# Editing a nanobody against a clostridial ribonuclease P protein

The target is the protein component of ribonuclease P from Clostridia, part of the enzyme that trims the 5′ ends of precursor tRNAs. The binding site spans helices, strands and nearby loops, and the binder is a 123-residue nanobody.

Target sequence: MQHTQSLCENNRFRALYARGKSAAAPSLVVYARKNRLKTISRMGITCSVKLGGAVQRNRMRRRLREAYRLQESQFAPGYDIVIVARSRCMKCSFAALQRDMMELFSKLGLLKK

Starting nanobody: EVQLLESGGGEVQPGGSLRLSCAASGFTIDDYDVSWYRQAPGKQREWVSVILWIGMTFYAESVKGRFTISRDNAKNTLYLQMSSLRAEDTAVYYCAKKKPHAPGLGESPVEYWGQGTLVTVKP

A model of the two together, with the target as the first chain:
Amino acid sequence: MQHTQSLCENNRFRALYARGKSAAAPSLVVYARKNRLKTISRMGITCSVKLGGAVQRNRMRRRLREAYRLQESQFAPGYDIVIVARSRCMKCSFAALQRDMMELFSKLGLLKK
Amino acid sequence: EVQLLESGGGEVQPGGSLRLSCAASGFTIDDYDVSWYRQAPGKQREWVSVILWIGMTFYAESVKGRFTISRDNAKNTLYLQMSSLRAEDTAVYYCAKKKPHAPGLGESPVEYWGQGTLVTVKP
């Protein structure tokens, strides 16, 4: 990760879900909000237990983390971000995950200028 | 067709408890944010509580610590457990399916409303 740390604090997760901007695509949903760090983003990945067993959810987290990592250089720092897996994430191609993620980051104004 | 059918309303003494139910059909309840609202006579409808599709819960300040929102995904049913009821809680309570992925909690738009169930807290 170039400028992104893990989003660890429960209150930050709750604030993103409650008051952050969000956008959805077939494979995922993104919640985002500016943070006070300016040069560092924080990113978390959420997979509901309803989407599958632990092995399936861990694979889904790895796919989303990798899709983020490979595109991170295009993303502006200074945001708190939660990426939430949808059921389609299990069945779509990695390229579709990357495309959906890029589309949502663009829609939310998270791309570098 | 989406339907939301509330039940469990009635009369209760101050300090009492009630559990409201909302049976949902036409959609899977844990795929959407689902919420309780209420409307007292002569007042605007106000937000009470929401459970997000991801399972996180939020409450209006006036009900925090007294009300608990929950859902049973197997029964496709939303609940509101109300305790320590007060006269000001008297209202028609509505179940609501929120528009997908709209920002806000109580401010986000509602896609479908239930018919309502009356809760009366006696003086």

The target's helices contribute F13, R14, Y17, A18 and K50, its strands K21, S22, A24, V29, Y31, T46 and V84, and its loops G20, S48 and R86. Numbering is sequential along each chain, with no antibody scheme.

All structures and binding outcomes here are computed, not measured. Each trial edits the best design so far, called the template, and is compared with it.

## Trial 1: M56F and H101V

Q: Any binding penalty from M56F with H101V?

A: Yes, a penalty is predicted. In the template, CDR2's M56 rests on target Y17, while CDR3's H101 lies against target A24 and V29 and hydrogen-bonds to S22 through its backbone. The variant cannot be placed reliably, and neither edit can be blamed alone.

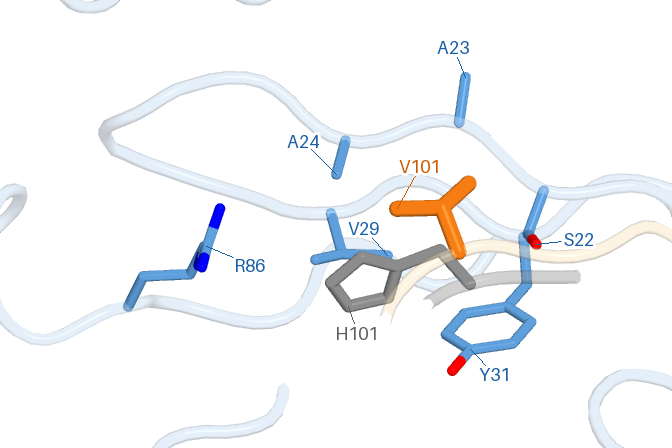
H101V near target S22, A24 and V29, with the old side chain gray, the new one orange and target residues blue. The close-ups each come from a single predicted structure, whose polar contacts are dashed; some don't hold up in repeat predictions, and the text doesn't count them.

## Trial 2: M56V and F58N

Q: What happens to binding when the nanobody carries M56V and F58N?

A: Predicted binding deteriorates sharply. These CDR2 positions cover target Y17 and R14, respectively, in the template. A shorter valine and a polar asparagine plausibly offer less packing surface, though no dependable pose emerges to confirm it.

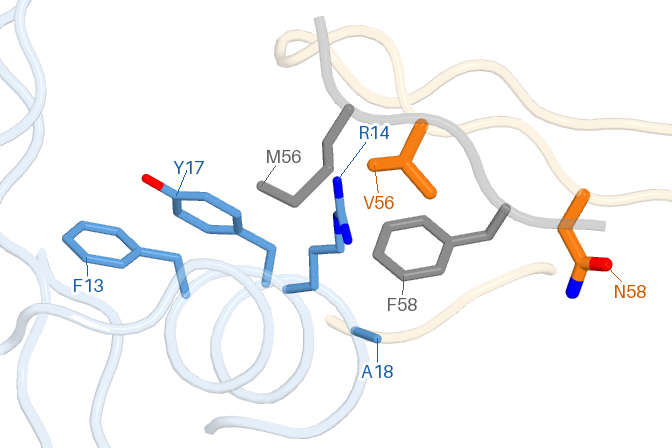
M56V and F58N beside target F13, R14 and Y17.

## Trial 3: D31E and I54E

Q: How do D31E and I54E affect the thermodynamic favourability of binding?

A: It goes down in the model. The template's D31, in CDR1, forms a salt bridge with target K50, and CDR2's I54 touches target Y17. Glutamate keeps the first position's charge but puts a charge into a hydrophobic contact at the second. That may be the cost, but the edits are untested separately and the pose is uncertain.

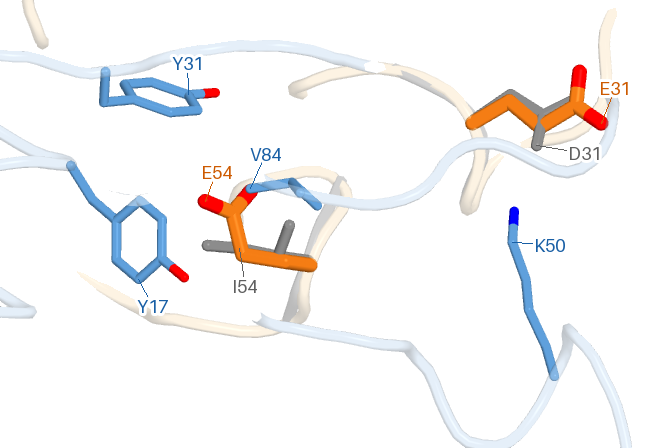
I54E and D31E laid onto the template's pose, with target Y17, K50 and V84.

## Trial 4: D31K and H101V

Q: Do D31K and H101V reduce the binder's affinity?

A: Yes, predicted affinity falls steeply. Lysine would face target K50 with a like charge, while valine removes the ring that meets target A24 and V29. Either could hurt, and the variant finds no convincing position on the target.

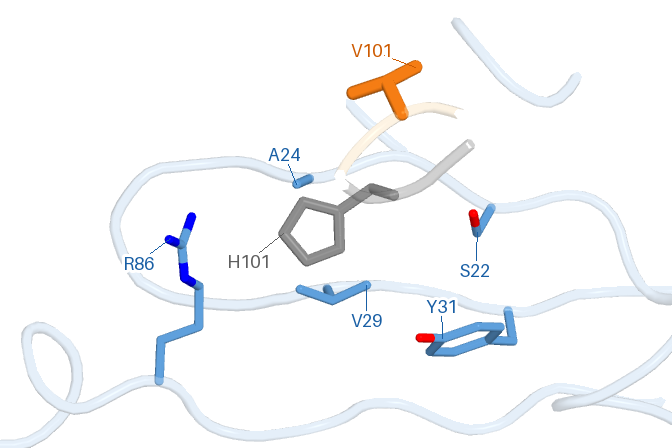
H101V overlaid on the template's pose, near target A24, V29 and R86.

## Trial 5: D31S and H101A

Q: Is there a binding penalty from D31S with H101A?

A: Yes, a large predicted one. Serine cannot form the salt bridge to target K50, and alanine offers little surface to target A24 and V29. With the bound arrangement unresolved, those explanations remain inferences.

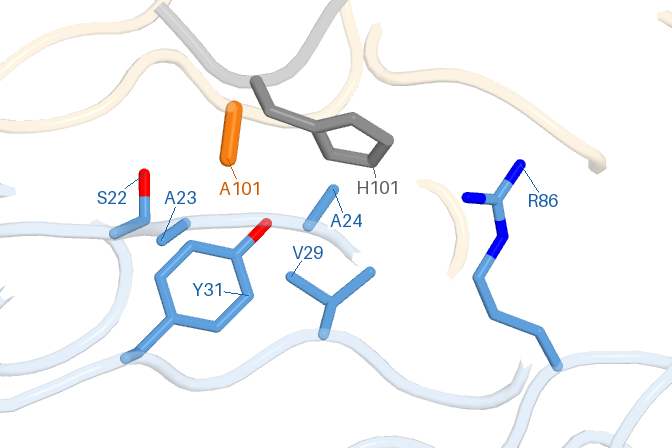
H101A beside target S22, A24 and V29.

## Trial 6: H101F

Q: What happens to binding with H101F?

A: Binding is predicted to improve, and this variant becomes the template. F101 keeps the backbone hydrogen bond to target S22 and the packing against A24 and V29, and also reaches R86. Nearby, binder P103 now touches target G20, and binder G104 forms a backbone-to-backbone hydrogen bond with target A18. A larger, less polar ring seems to suit this largely hydrophobic patch.

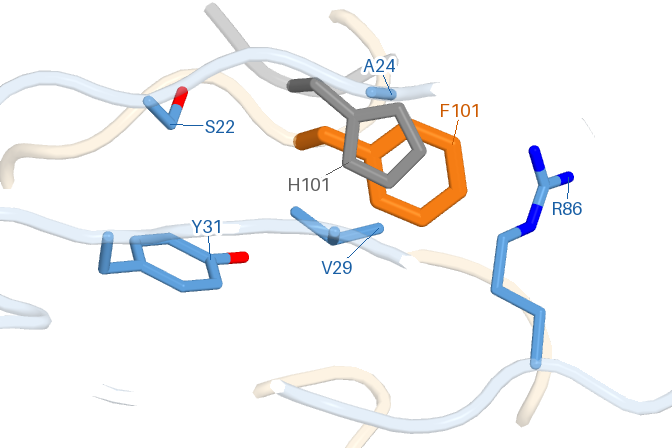
H101F among target S22, A24, V29 and R86.

## Trial 7: D30E and P103Y

Q: How is the favourability of binding affected by D30E and P103Y?

A: Computed favourability drops a long way. In CDR1, E30 retains aspartate's salt bridge to target K50 but loses its packing and backbone hydrogen bond there. In CDR3, Y103 leaves target G20 and only grazes target S22 and L108.

The backbone bonds from binder F101 and G104 also disappear, suggesting a displaced loop. New contacts from binder F58 to target Y17 and A18 do not compensate.

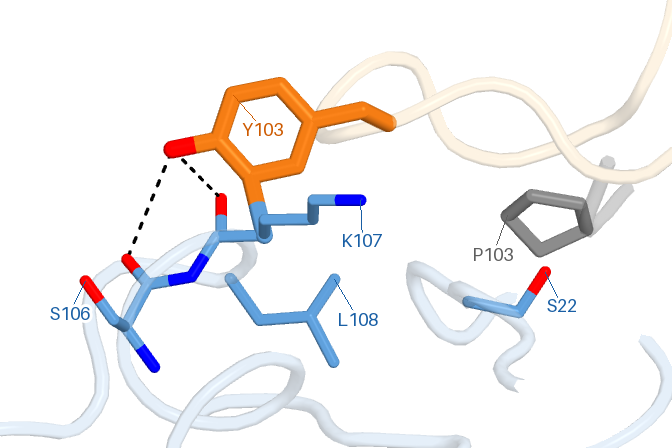
P103Y near target S22 and L108, with the old binder laid onto the new pose.

## Trial 8: L105N

Q: Does L105N reduce affinity for the target?

A: Yes, modelled affinity is much lower. CDR3's L105 sits against target A18, whose methyl side chain offers asparagine no hydrogen-bonding partner. Losing that hydrophobic contact is a likely cause, although the variant yields no trustworthy structure.

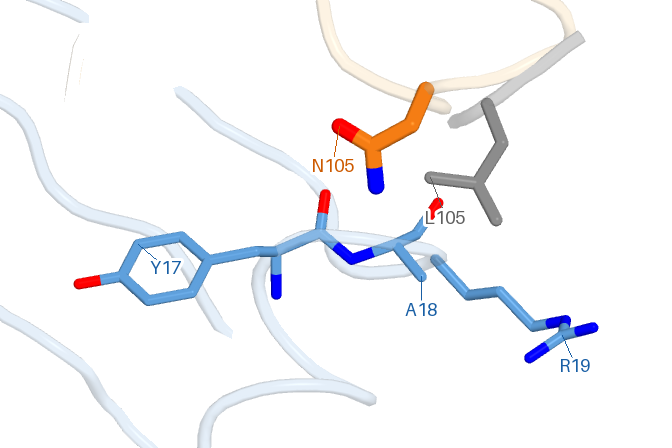
L105N beside target Y17, A18 and R19.

## Trial 9: D31N

Q: Any binding penalty from D31N?

A: Essentially none is predicted, and no bonus either, so the template keeps D31. The salt bridge to target K50 becomes a hydrogen bond, and binder F58 gains contact with target Y17. A neutral polar partner for the lysine appears sufficient here.

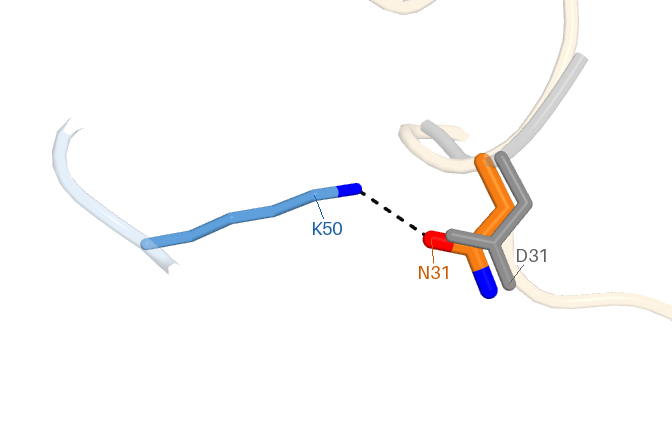
D31N next to target K50.

## Trial 10: W53L

Q: What happens to binding when the nanobody carries W53L?

A: Binding is expected to deteriorate. CDR2's W53 spans target V29, V84 and R86 and hydrogen-bonds to target Y31, whereas leucine keeps only V84. Binder F101 also loses its hold on target S22, V29 and R86, so the large ring may help seat it. Extra packing by binder I54 and F58 does not make up the difference.

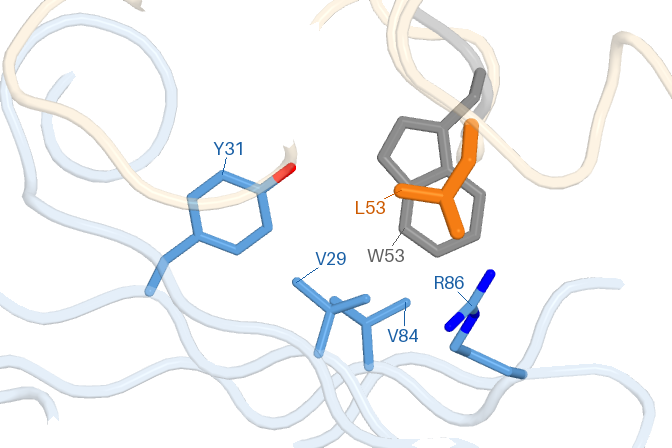
W53L among target V29, Y31, V84 and R86.

## Trial 11: W53F and P103T

Q: How do W53F and P103T affect the favourability of binding?

A: It is about unchanged in the prediction, and the template stays. Like leucine, F53 retains only target V84. T103, however, keeps proline's contact with target G20, hydrogen-bonds to its backbone, and adds packing on K21, S22 and Y31. Gains may offset losses, but neither edit is tested alone.

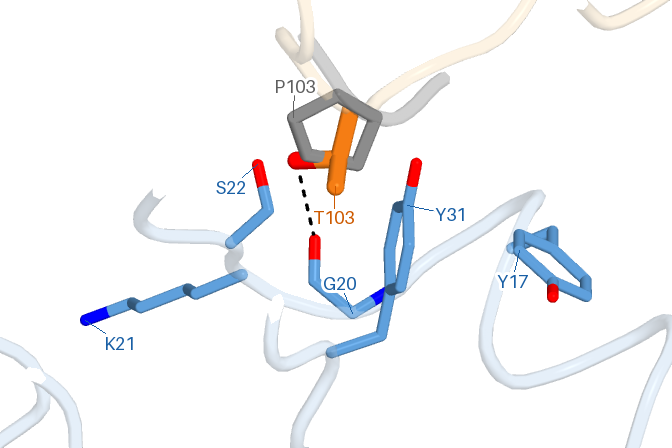
P103T beside target G20, K21, S22 and Y31.

## Trial 12: F101I

Q: Does F101I reduce the binder's affinity?

A: Yes, by a wide predicted margin. The template's ring lies against target A24, V29 and R86, while the isoleucine variant has no well-defined binding mode. Both side chains are hydrophobic, so a flat aromatic shape probably matters too.

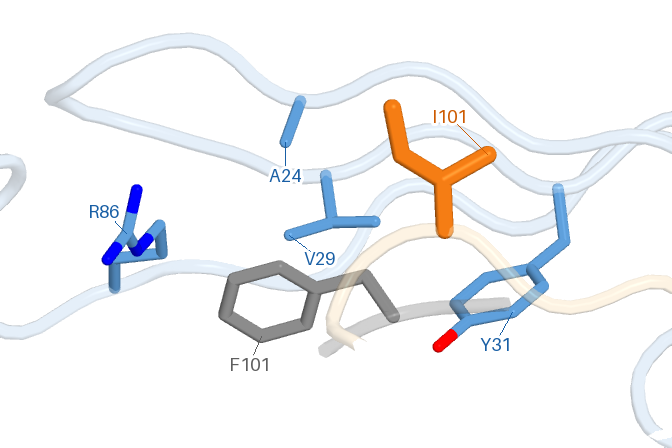
F101I superimposed on the template's pose, with target A24, V29 and R86.

## Trial 13: P103W

Q: Does P103W carry a binding penalty?

A: Yes, the model gives it one. Tryptophan trades proline's contact with target G20 for one with target Y31, and binder G104 loses its backbone bond to target A18. As in the tyrosine variant, a bulky ring may disturb the loop's fit.

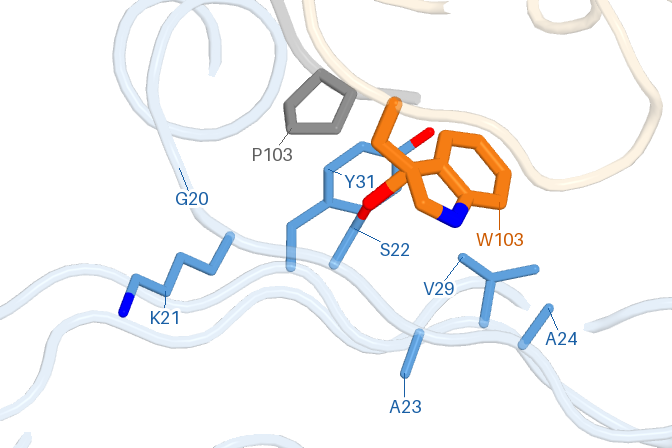
P103W near target G20, S22 and Y31.

## Trial 14: G104I

Q: What happens to binding with G104I?

A: Modelled binding deteriorates. Isoleucine touches target A18 but gives up glycine's backbone hydrogen bond to it, while binder F58 gains contact with target Y17 and A18. This CDR3 turn may need backbone angles that glycine adopts most easily.

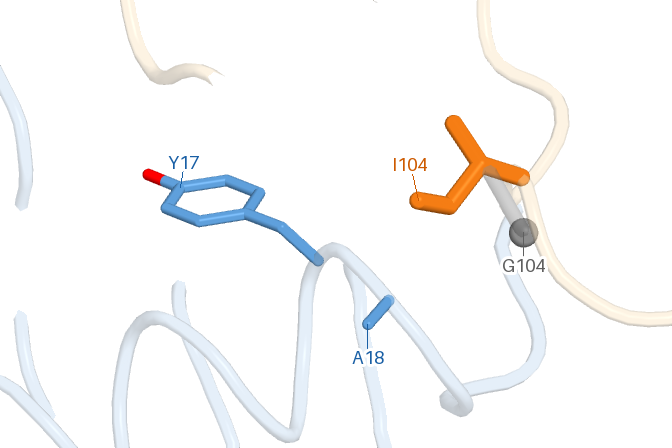
G104I beside target Y17 and A18.

## Trial 15: V34M and S108D

Q: How is the thermodynamic favourability of binding affected by V34M and S108D?

A: It is predicted to rise greatly, and both edits join the template. Neither position, 34 in CDR1 or 108 in CDR3, touches the target steadily before or after.

Instead, the interface shifts. Binder D33 now packs against and hydrogen-bonds to target Y17, and framework residue W47 meets target R14. Binder I54 and M56 both leave target Y17, and M56 also leaves R14. The edits may reshape the loops indirectly, but the contacts do not show how, or which edit matters.

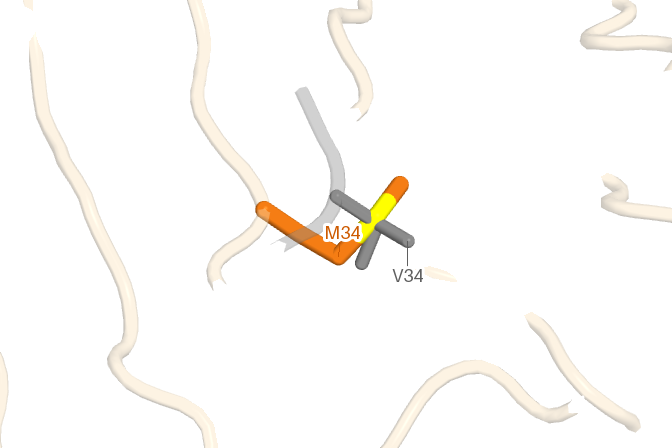
V34M, with no target residue close enough to be drawn.

## Trial 16: G104E

Q: Does G104E reduce affinity for the target?

A: Yes, computed affinity falls heavily. In the current template, G104 hydrogen-bonds backbone to backbone with target Y17. The variant's placement is unclear, but the result, like isoleucine's, suggests that this turn accommodates a side chain poorly.

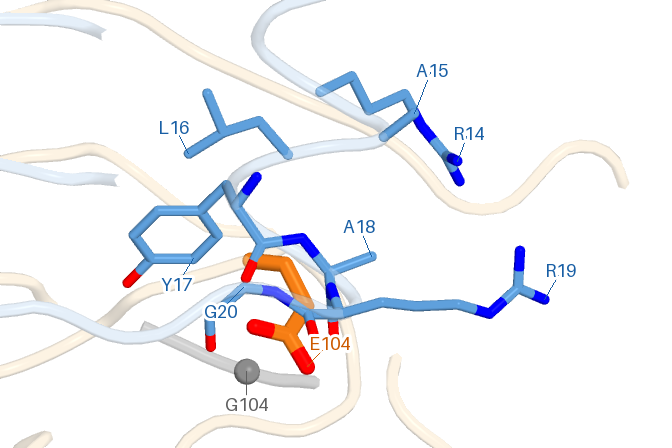
G104E laid onto the template's pose, near target Y17, A18 and R19.

## Trial 17: D31Y

Q: Any binding penalty from D31Y?

A: Yes, a predicted penalty. The salt bridge to target K50 disappears, and the tyrosine finds no lasting partner. Binder W53 loses its links to target V29 and Y31, and binder D33 its packing on target Y17, although binder I54 picks up target T46. A compact polar residue seems a better match for the lysine.

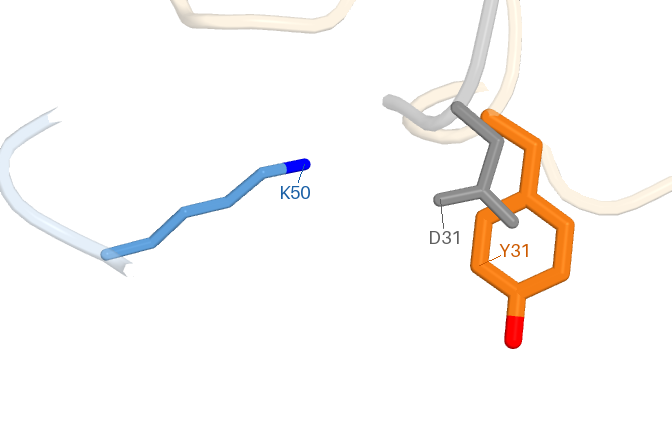
D31Y next to target K50.

## The final design: V34M, H101F and S108D

The best design overall carries V34M, H101F and S108D. Its predicted binding is far better than the start's, and its interface is modelled with confidence.

Final nanobody: EVQLLESGGGEVQPGGSLRLSCAASGFTIDDYDMSWYRQAPGKQREWVSVILWIGMTFYAESVKGRFTISRDNAKNTLYLQMSSLRAEDTAVYYCAKKKPFAPGLGEDPVEYWGQGTLVTVKP

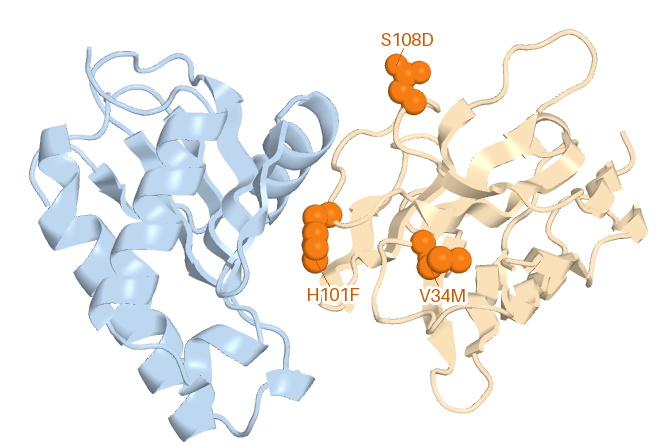
The final complex, with the target pale blue, the binder pale orange and the side chains of V34M, H101F and S108D as orange spheres.

## What this target wants from a binder

Over the target's strands, the predictions favour aromatic rings. Phenylalanine does best at binder position 101, against target A24, V29 and R86, and every variant with an aliphatic residue there fares worse. At binder position 53, tryptophan beats leucine, while phenylalanine holds level in the company of P103T.

Around target Y17 and A18, they favour a close-fitting CDR3, with a compact residue at 103, glycine at 104 and hydrophobic leucine at 105. Large rings at 103 are best avoided. Binder D33 and K98 add hydrogen bonds to target Y17, while binder W47, L52, M56 and F58 cover the helix bearing target F13, R14 and Y17. Variants with polar replacements for binder I54 or F58 fall behind, though each includes another edit.

At target K50, the predictions favour keeping binder D30, with aspartate or asparagine at 31 and neither lysine nor a bulky ring. They also favour binder M34 and D108 together, even though neither makes steady contact with the target.